# An antibody Fv against the ribonuclease VapC

A surface that mixes charged and nonpolar groups poses two chemical problems: a binder must make up for the water it strips from the charges, and it must fit the nonpolar side chains closely. This largely helical site on ribonuclease VapC, from Pseudonocardiaceae, sets four aspartates among leucines, phenylalanines and arginines.

Target sequence: MIESVVDSSAILELFTAAQPSRGLRTRFLASGNAAPALLDAEVAHVLRRMARRGELSEQDAHDTLMDIRDSPISRSPHQPLVPRVWELRGSVTAYDAMYIALAEALDVPLLTCDAKLAGSNGHNAKIELFAQD

Starting Fv: VH: QVQLVQSGAEVKKPGSSVKVSCKASGGTSPVFQIHWVRQAPGQGLEWMGGIFPRILYADYNQRFKGRVTITADESTSTAYMELSSLRSEDTAVYYCARVVYKPNGNKVLLYWGQGTLVTVSS VL: DIVMTQTPLSLSVTPGQPASISCRSSQSLLTITGINLLHWYLQKPGQSPQLLIYFASNRASGVPDRFSGSGSGTDFTLKISRVEAEDVGVYYCMQDFQSPYTFGQGTKLEIK

Predicted structure:
Amino acid sequence: MIESVVDSSAILELFTAAQPSRGLRTRFLASGNAAPALLDAEVAHVLRRMARRGELSEQDAHDTLMDIRDSPISRSPHQPLVPRVWELRGSVTAYDAMYIALAEALDVPLLTCDAKLAGSNGHNAKIELFAQD
Amino acid sequence: QVQLVQSGAEVKKPGSSVKVSCKASGGTSPVFQIHWVRQAPGQGLEWMGGIFPRILYADYNQRFKGRVTITADESTSTAYMELSSLRSEDTAVYYCARVVYKPNGNKVLLYWGQGTLVTVSS
Amino acid sequence: DIVMTQTPLSLSVTPGQPASISCRSSQSLLTITGINLLHWYLQKPGQSPQLLIYFASNRASGVPDRFSGSGSGTDFTLKISRVEAEDVGVYYCMQDFQSPYTFGQGTKLEIK
């Protein structure tokens, strides 16, 4: 059912890019996707910043956030992931570790547009990097 | 002011397919959601499904999932509903409707197309 | 699926008199943030449905104040304080609390 974990960079690529990566869209639509509940806070933060910079109207940022809330992404609670997040503290940020720990727990790839995350070490998650256009 | 203009009436034979279009104009967002609702003659309203056009994800009423396909073309601001394996009981007016999010984050179906009559007869 | 039940299914009203339409859902439509996801539509003869009331009690833009909505949870009411000739049509309640979205059977309002 769930075949991938998606991070905020992947979701923002899908919902805000003028020409989203076709590979990412195809991958996202092919099967179920999961993310830690943190996803919603991260995308809200980025959308707020985009609106303040004039990259989106305030209305478009609001409506995009509501679309992401309602999109078919299974949100996972953080509590079961916390011990693994702590183990990873020397290698990655706690924010990235939430996505990594979830991908490890579900034994599925993590989809990202963030090259730094894709290049990260010290964990067992398989990470698939998609180019931003 | 958003307007939704649908394709014209169609007469179809049982077993064939129909594809109804719904073109939105007057909107400012590159993302819009379109839902499809049908009404058989003398009957009430029935929700068929809706689409998140930005990601091309469609949610379907399970009753229609095997026969209905909802798509969108963002470049033309047009949504489509295709119903296959038509039966006489699929004779209905098919409406498209567009979502507007209210400030509290909840949605309403505010703008409706004029309706498209599809008649299925042998 | 959430079943929406309207009563009455038909209503004949003398102009200037009030009308009341009930809608009952098979489960609560109240969100954890206190919003009822119940809406009322009017379909005038030969026209598309038009939104009258959203979130149980909010009038849509351009809807006269003789229309009011009330209720919460599973029981909802649409009231017209003084029916006018232009109010003729079929009234539907609708929920978008969960997929599939469902409508009531409709209440046909006629003028005596």
């Amino acid at each position: 059912m769930i075949e991938s974990v998606v991070d905020s960079s992947a979701i923002l690529e899908l919902f805000t890019a003028a020409q989203p990566s076709r590979g990412l869209r195809t991958r996202f639509l092919a099967s179920g996707n999961a993310a830690p509940a943190l996803l919603d806070a991260e995308v809200a933060h980025v959308l707020r910043r985009m609106a303040r910079r004039g990259e989106l109207s305030e209305q478009d940022a609001h409506d995009t956030l509501m679309d992401i809330r309602d999109s078919p992404i299974s949100r996972s609670p953080h509590q079961p992931l916390v011990p693994r997040v702590w183990e990873l503290r020397g290698s990655v940020t706690a924010y990235d570790a939430m996505y990594i720990a979830l991908a490890e727990a579900l034994d599925v790839p993590l989809l990202t547009c963030d090259a730094k995350l894709a290049g990260s070490n010290g964990h067992n998650a398989k990470i698939e990097l998609f180019a931003q256009d | 002011q958003v307007q939704l203009v649908q394709s014209g009436a169609e007469v179809k034979k049982p077993g064939s397919s129909v594809k109804v279009s719904c073109k939105a104009s007057g909107g400012t967002s590159p993302v819009f959601q379109i839902h499809w609702v049908r009404q058989a003659p003398g009957q009430g309203l029935e929700w068929m499904g809706g689409i998140f056009p930005r990601i091309l994800y469609a949610d379907y009423n399970q009753r229609f999932k095997g026969r209905v396909t909802i798509t969108a073309d963002e470049s033309t601001s047009t949504a489509y509903m295709e119903l296959s394996s038509l039966r006489s009981e699929d004779t209905a007016v098919y409406y498209c409707a567009r979502v507007v999010y209210k400030p509290n984050g909840n949605k309403v179906l505010l703008y409706w197309g004029q309706g498209t009559l599809v008649t299925v007869s042998s | 699926d959430i079943v929406m039940t309207q009563t009455p299914l038909s209503l004949s009203v003398t102009p200037g008199q009030p009308a009341s339409i009930s809608c009952r859902s098979s489960q609560s439509l109240l969100t954890i943030t206190g919003i009822n996801l119940l809406h009322w539509y009017l379909q005038k003869p030969g026209q598309s449905p038009q939104l009258l009331i959203y979130f149980a009690s909010n009038r849509a833009s351009g809807v006269p104040d003789r229309f009011s909505g009330s209720g919460s949870g599973t029981d909802f009411t649409l009231k017209i304080s003084r029916v006018e000739a232009e109010d003729v049509g079929v009234y539907y309640c609708m929920q978008d609390f969960q997929s599939p979205y469902t409508f009531g059977q409709g209440t046909k309002l006629e003028i005596k």

Numbering is sequential along each chain. Binder residues are marked VH or VL, and unmarked numbered residues belong to the target. Every interface here is a computer model, and every effect on binding is predicted from such models rather than measured.

Initially, VH Ser29 in CDR-H1 hydrogen-bonds to Asp60, CDR-H2 covers Phe15, Asp67, Asp70 and Pro72, and VH Tyr101 in CDR-H3 lies against Asp63, Met66 and Asp67. Each design is made from, and compared with, the best so far, called the incumbent.

## Design 1: VH proline 30 to lysine

With lysine here, predicted affinity increases, and the swap is kept. Proline only grazes Asp60, whereas lysine hydrogen-bonds to it through the backbone. Proline has no amide hydrogen to donate, so the gain may owe more to the main chain than to the new charge.

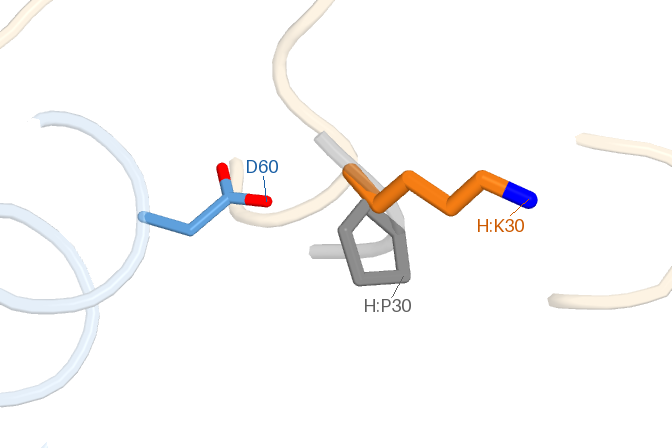
VH proline 30 to lysine beside Asp60, with the old side chain gray, the new one orange and the target blue. The close-ups each come from a single predicted structure, whose polar contacts are dashed; a bond that most other predictions lack is treated as absent in the text.

## Design 2: VH glutamine 33 to histidine

The histidine design scores below the incumbent. Glutamine makes light contact with Asp67 and Asp70, and histidine keeps only the touch on Asp67. Such faint contacts do little to explain the loss.

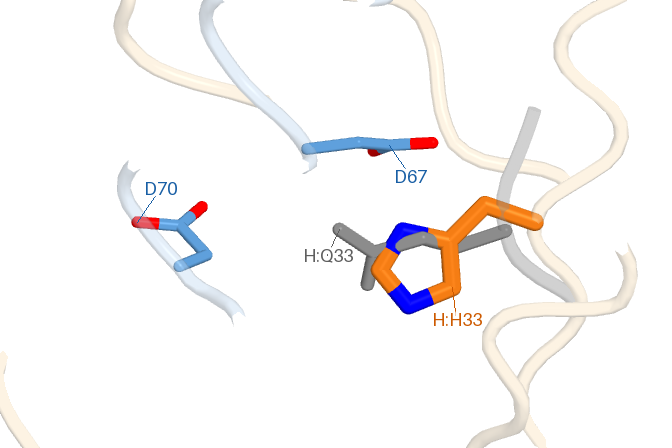
VH glutamine 33 to histidine, with target Asp67 and Asp70.

## Design 3: VH phenylalanine 52 to methionine

Methionine gives a better predicted binder, which becomes the incumbent. Phenylalanine rests against Asp67, Asp70 and Ser71, while methionine retains just the aspartates. Since it adds no contact, the benefit may come from a flexible chain fitting more easily than a rigid ring.

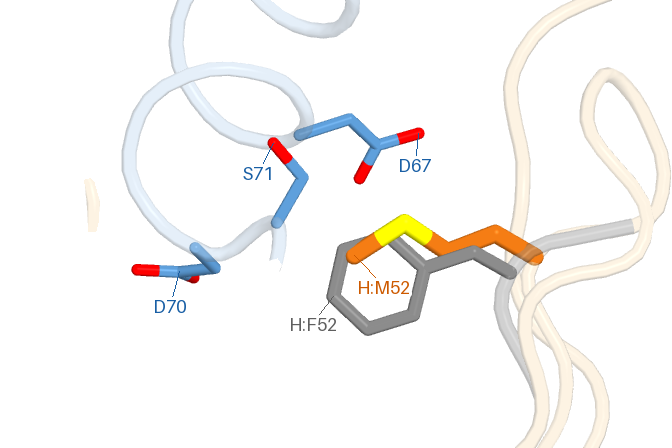
VH phenylalanine 52 to methionine, with target Asp67, Asp70 and Ser71.

## Design 4: VH threonine 28 to tyrosine

Predicted binding is essentially unchanged by tyrosine, so threonine stays. Either residue merely brushes Asp60, suggesting a position at the rim. A hydrogen bond appears between VH Ser29 and Asp63 without evident benefit.

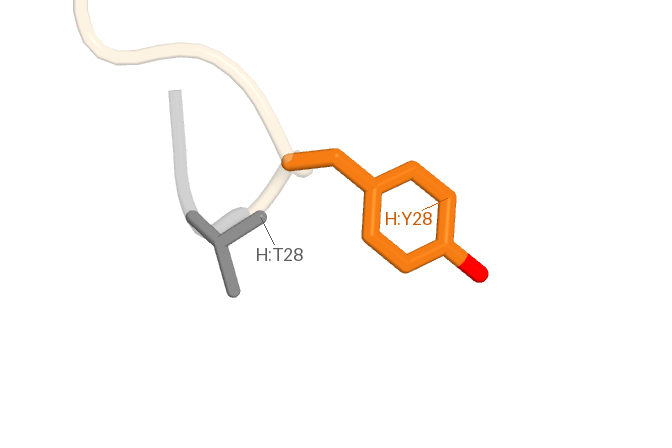
VH threonine 28 to tyrosine, with no target residue near enough to draw.

## Design 5: VH arginine 54 to methionine, tyrosine 57 to phenylalanine and glycine 105 to aspartate

Together these swaps score far below the incumbent. Beforehand, VH Arg54 lies against Phe15 and hydrogen-bonds to its backbone, VH Tyr57 covers Pro72, and the VH Gly105 backbone bonds to Arg69. Afterwards the Fv cannot be placed reliably, so there are no new contacts to interpret. A more negative binder may suit this acidic site poorly, but no single swap can be blamed.

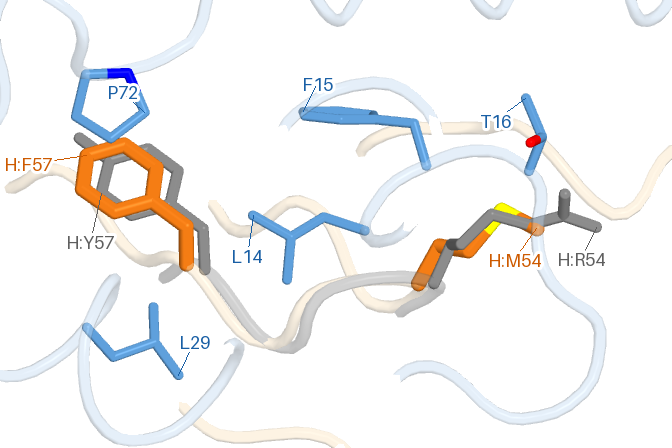
VH arginine 54 to methionine and tyrosine 57 to phenylalanine, with target Leu14, Phe15, Thr16, Leu29 and Pro72.

## Design 6: VH phenylalanine 32 to arginine

Arginine improves predicted binding and is carried forward. Phenylalanine has no stable contact with the target. Arginine forms salt bridges with Asp60, Asp63 and Asp67, presses against the latter two, and hydrogen-bonds to Thr64 and the Asp60 backbone. Residues three or four apart share a helix face, which probably lets one broad, positive guanidinium group serve several carboxylates.

The neighbors adjust: VH Ser29, Lys30 and Val31 give up their earlier contacts with Asp60, although the lysine now leans on it instead. VH Arg54 gains contacts with Leu14 and Pro20.

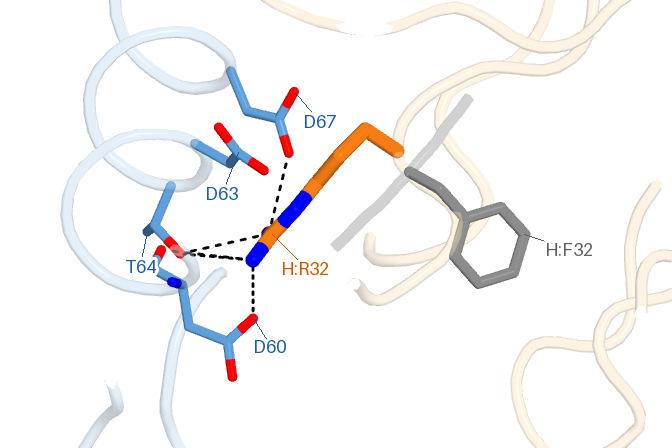
VH phenylalanine 32 to arginine, with target Asp60, Asp63, Thr64 and Asp67.

## Design 7: VH tyrosine 57 to proline

Predicted affinity decreases sharply with proline. The tyrosine's packing against Pro72 gives way to a glancing contact with Leu29. VH Ile55 picks up Phe28 and Ser71, but VH Lys30, Arg32 and Arg54 all lose some packing. Proline removes the aromatic surface and restricts the backbone, and either could contribute.

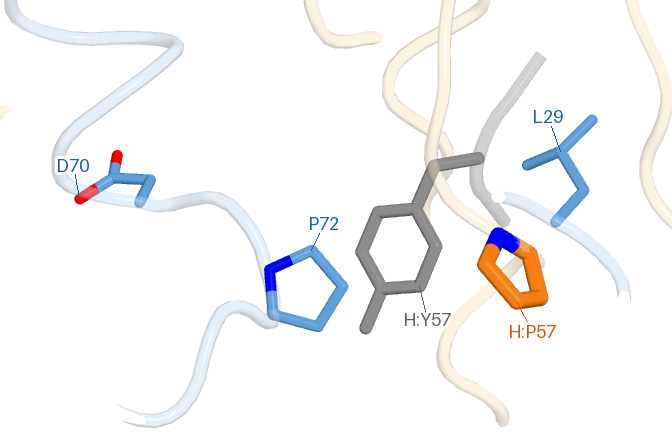
VH tyrosine 57 to proline, with target Leu29, Asp70 and Pro72.

## Design 8: VH lysine 30 to methionine, isoleucine 55 to valine and asparagine 106 to serine

This combination is a much poorer predicted binder. Methionine loses the lysine's contact with Asp60. Valine still meets Leu14 and Phe15, and serine, like asparagine, hardly reaches Arg69. Elsewhere, VH Gln33 gains a hydrogen bond to Asp70, but VH Arg54 releases Leu14 and Pro20, and VH Pro103 loses its backbone bond to His62. The cost may be spread across several loops.

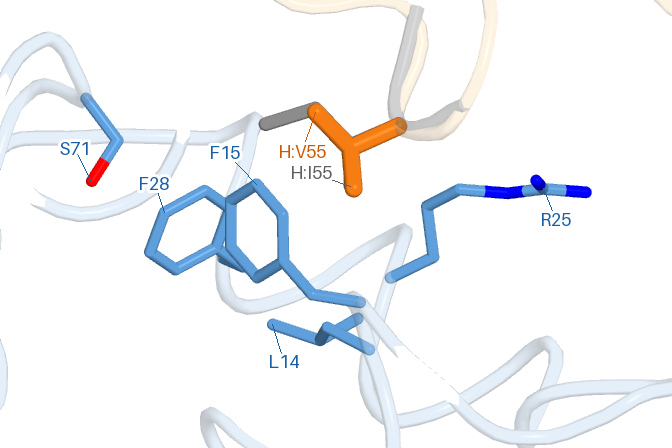
VH isoleucine 55 to valine, with target Leu14, Phe15, Arg25, Phe28 and Ser71.

## Design 9: VH methionine 52 to arginine, lysine 102 to leucine and proline 103 to glycine

Predicted binding is greatly reduced by these swaps. Arginine stays against Asp70 and bonds to its backbone but leaves Asp67, while VH Ile55 loses Leu14. Leucine skims His62 just as lysine does. Glycine drops the proline's backbone hydrogen bond to His62, perhaps by loosening the loop, though the three effects cannot be separated.

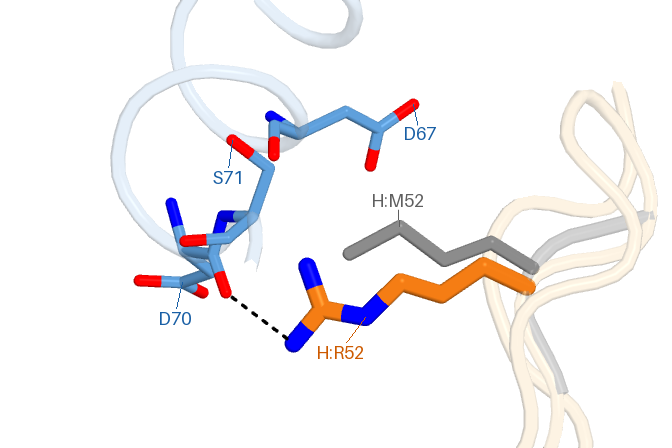
VH methionine 52 to arginine, with target Asp67, Asp70 and Ser71.

## Design 10: VH proline 53 to phenylalanine, VH asparagine 106 to tyrosine and VL serine 99 to lysine

This design scores above the incumbent and replaces it. Tyrosine settles against Arg69, which asparagine scarcely reaches, and aromatic rings generally pair well with arginine. Neither VH 53 nor VL 99 makes a persistent target contact, before or after. Meanwhile VH Lys30 gains a salt bridge to Asp60, VH Gln33 bonds to Asp70 and VH Met52 reaches Phe15, as VH Arg32 and Arg54 shed some contacts. The credit belongs to the three swaps as a set.

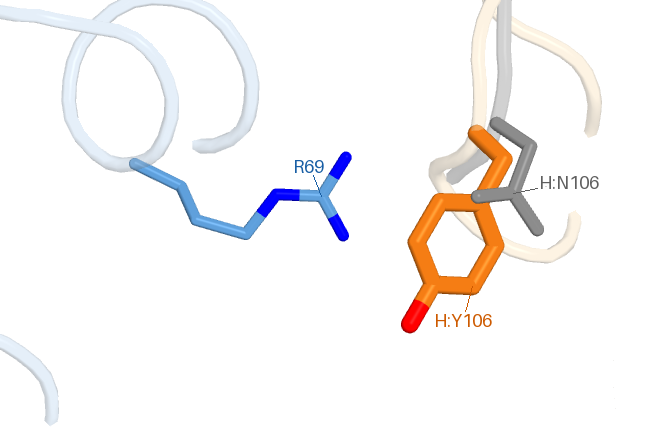
VH asparagine 106 to tyrosine, with target Arg69.

## Design 11: VH methionine 52 to lysine

With lysine, predicted affinity decreases. Methionine now spans Phe15, Asp67, Asp70 and Ser71, whereas lysine engages only Asp70, adding a salt bridge and a bond to its backbone. VH Ile55 also loses Phe28, and VH Pro103 its bond to His62. One charge pair apparently cannot repay the broader packing.

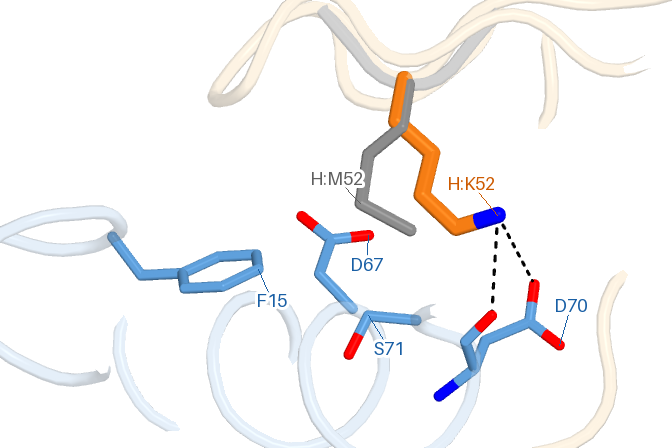
VH methionine 52 to lysine, with target Phe15, Asp67, Asp70 and Ser71.

## Design 12: VH lysine 30 to asparagine, methionine 52 to asparagine and tyrosine 57 to tryptophan

These swaps make a poorer predicted binder. VH Asn30 loses the salt bridge and packing with Asp60, and VH Asn52 trades methionine's packing for a hydrogen bond to Asp67. Tryptophan covers Leu29 and Pro72, as the incumbent's tyrosine does. The contacts point toward the asparagines, but neither is tested alone.

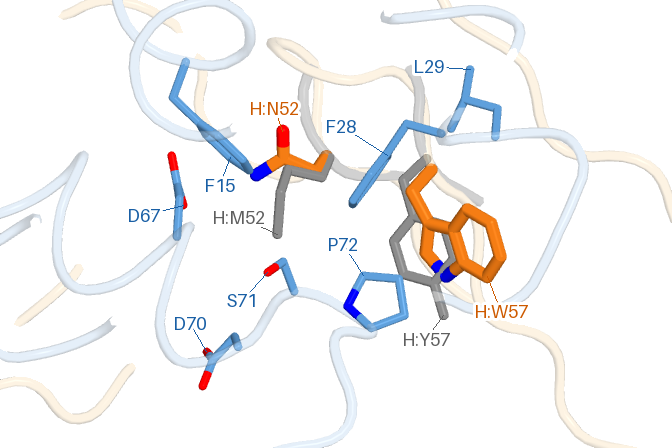
VH methionine 52 to asparagine and tyrosine 57 to tryptophan, with target residues including Phe15, Leu29, Asp67 and Pro72.

## Design 13: VH arginine 54 to glutamate

Glutamate leaves predicted binding about unchanged, and the incumbent stands. Arginine's hydrogen bonds to the Phe15 and Ala17 backbones disappear, but glutamate still lies against Phe15 and bonds through its own backbone to Arg25. VH Leu56 also gains Arg25, while VH Lys30 loses its hold on Asp60. These changes may cancel, and positive charge seems dispensable at VH 54.

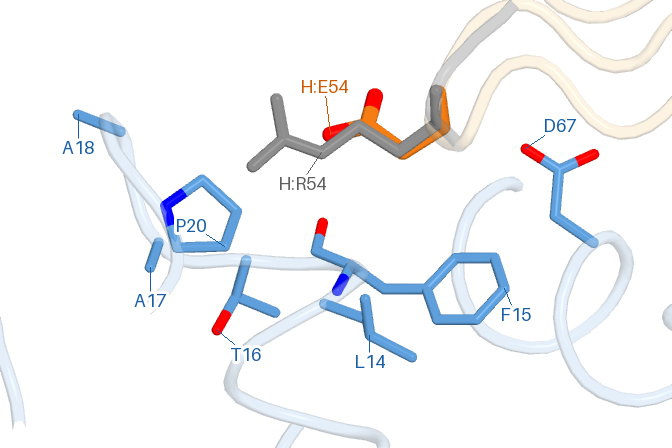
VH arginine 54 to glutamate, with target residues including Leu14, Phe15, Ala17 and Pro20.

## Design 14: VH tyrosine 57 to isoleucine

Isoleucine scores below the incumbent. Both side chains meet Leu29 and Pro72, although VH Ile55 loses Phe28 and VH Arg54 gains a bond to the Leu14 backbone. Taken with the proline result, this suggests that a flat aromatic ring suits the patch better than an aliphatic group.

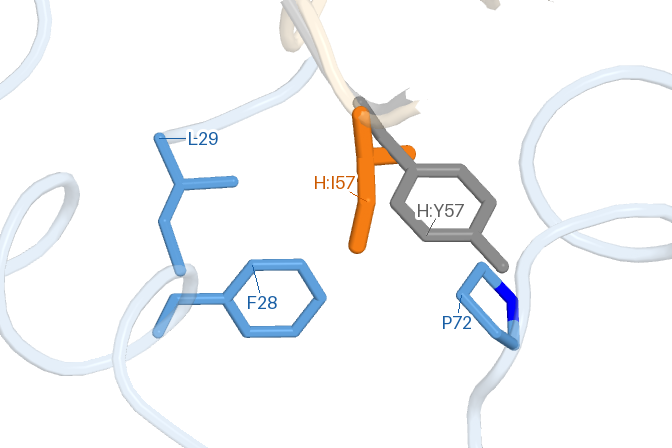
VH tyrosine 57 to isoleucine, with target Phe28, Leu29 and Pro72.

## Design 15: VH methionine 52 to arginine

Arginine on its own reduces predicted binding. A salt bridge to Asp70 replaces all of methionine's packing, and VH Ile55 loses Leu14 and Phe28, though VH Arg54 bonds to the Leu14 backbone. As with lysine, fit appears to matter more here than complementary charge.

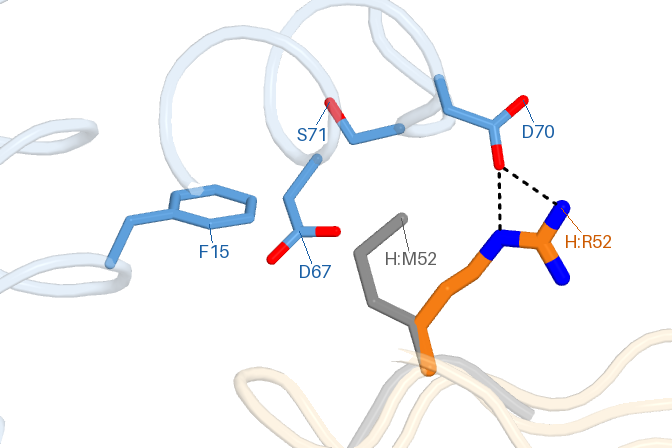
VH methionine 52 to arginine, with target Phe15, Asp67, Asp70 and Ser71.

## Design 16: VH methionine 52 to tryptophan

Tryptophan yields a poorer predicted binder. Of methionine's partners it keeps only Asp70. VH Arg32 regains packing against Asp67, but VH Ile55 loses Phe28 and VH Pro103 its bond to His62. Like the original phenylalanine, the indole may be too bulky or rigid for this space.

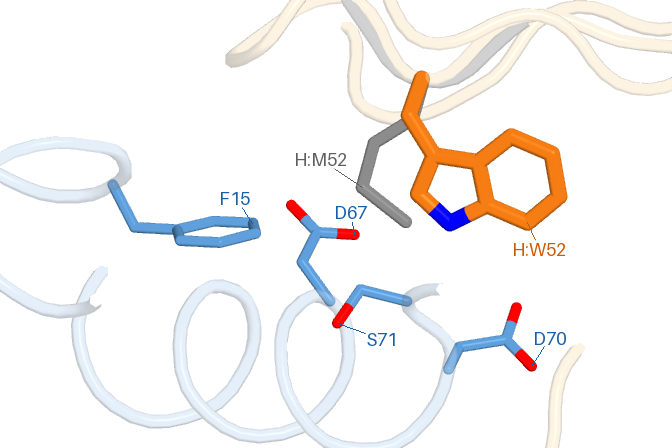
VH methionine 52 to tryptophan, with target Phe15, Asp67, Asp70 and Ser71.

## What this target wants from a binder

Design 10 is the best overall, with a confidently modelled interface and predicted binding far better than at the start. It carries VH Lys30, Arg32, Met52, Phe53 and Tyr106, together with VL Lys99.

Final Fv: VH: QVQLVQSGAEVKKPGSSVKVSCKASGGTSKVRQIHWVRQAPGQGLEWMGGIMFRILYADYNQRFKGRVTITADESTSTAYMELSSLRSEDTAVYYCARVVYKPNGYKVLLYWGQGTLVTVSS VL: DIVMTQTPLSLSVTPGQPASISCRSSQSLLTITGINLLHWYLQKPGQSPQLLIYFASNRASGVPDRFSGSGSGTDFTLKISRVEAEDVGVYYCMQDFQKPYTFGQGTKLEIK

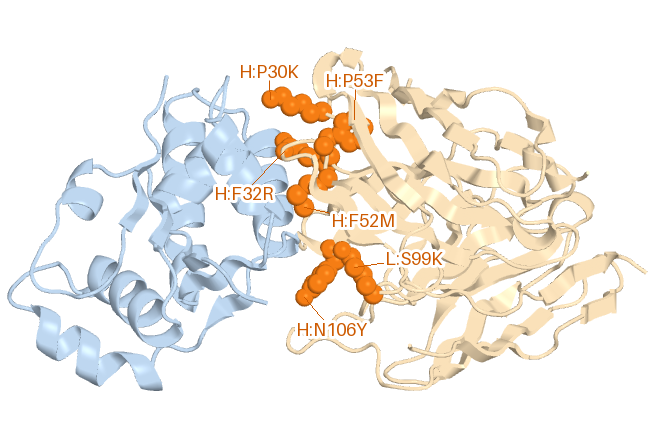
The final complex, with the target pale blue, the binder pale orange and side chains that differ from the start as orange spheres.

VH carries the modelled interface. In CDR-H1, the predictions favor long, positive side chains facing the aspartates, namely lysine at VH 30 and arginine at VH 32. In CDR-H2, they favor flexible, nonpolar methionine at VH 52 and aromatic tyrosine at VH 57, with VH Ile55 covering Leu14, Phe15 and Phe28. VH 54 accepts arginine or glutamate, both of which lie against Phe15.

In CDR-H3, VH Tyr101 rests on Asp63, Met66 and Asp67, VH Tyr106 meets Arg69, and VH Lys107 pairs with Asp70. The backbones of VH Pro103 and Gly105 bond to His62 and Arg69, respectively. No single swap isolates these contributions.

The predictions disfavor positive or bulky aromatic residues at VH 52, proline or isoleucine at VH 57, and histidine at VH 33. They favor adding positive charge where it can reach the aspartates while preserving the packing around Phe15, Phe28 and Pro72.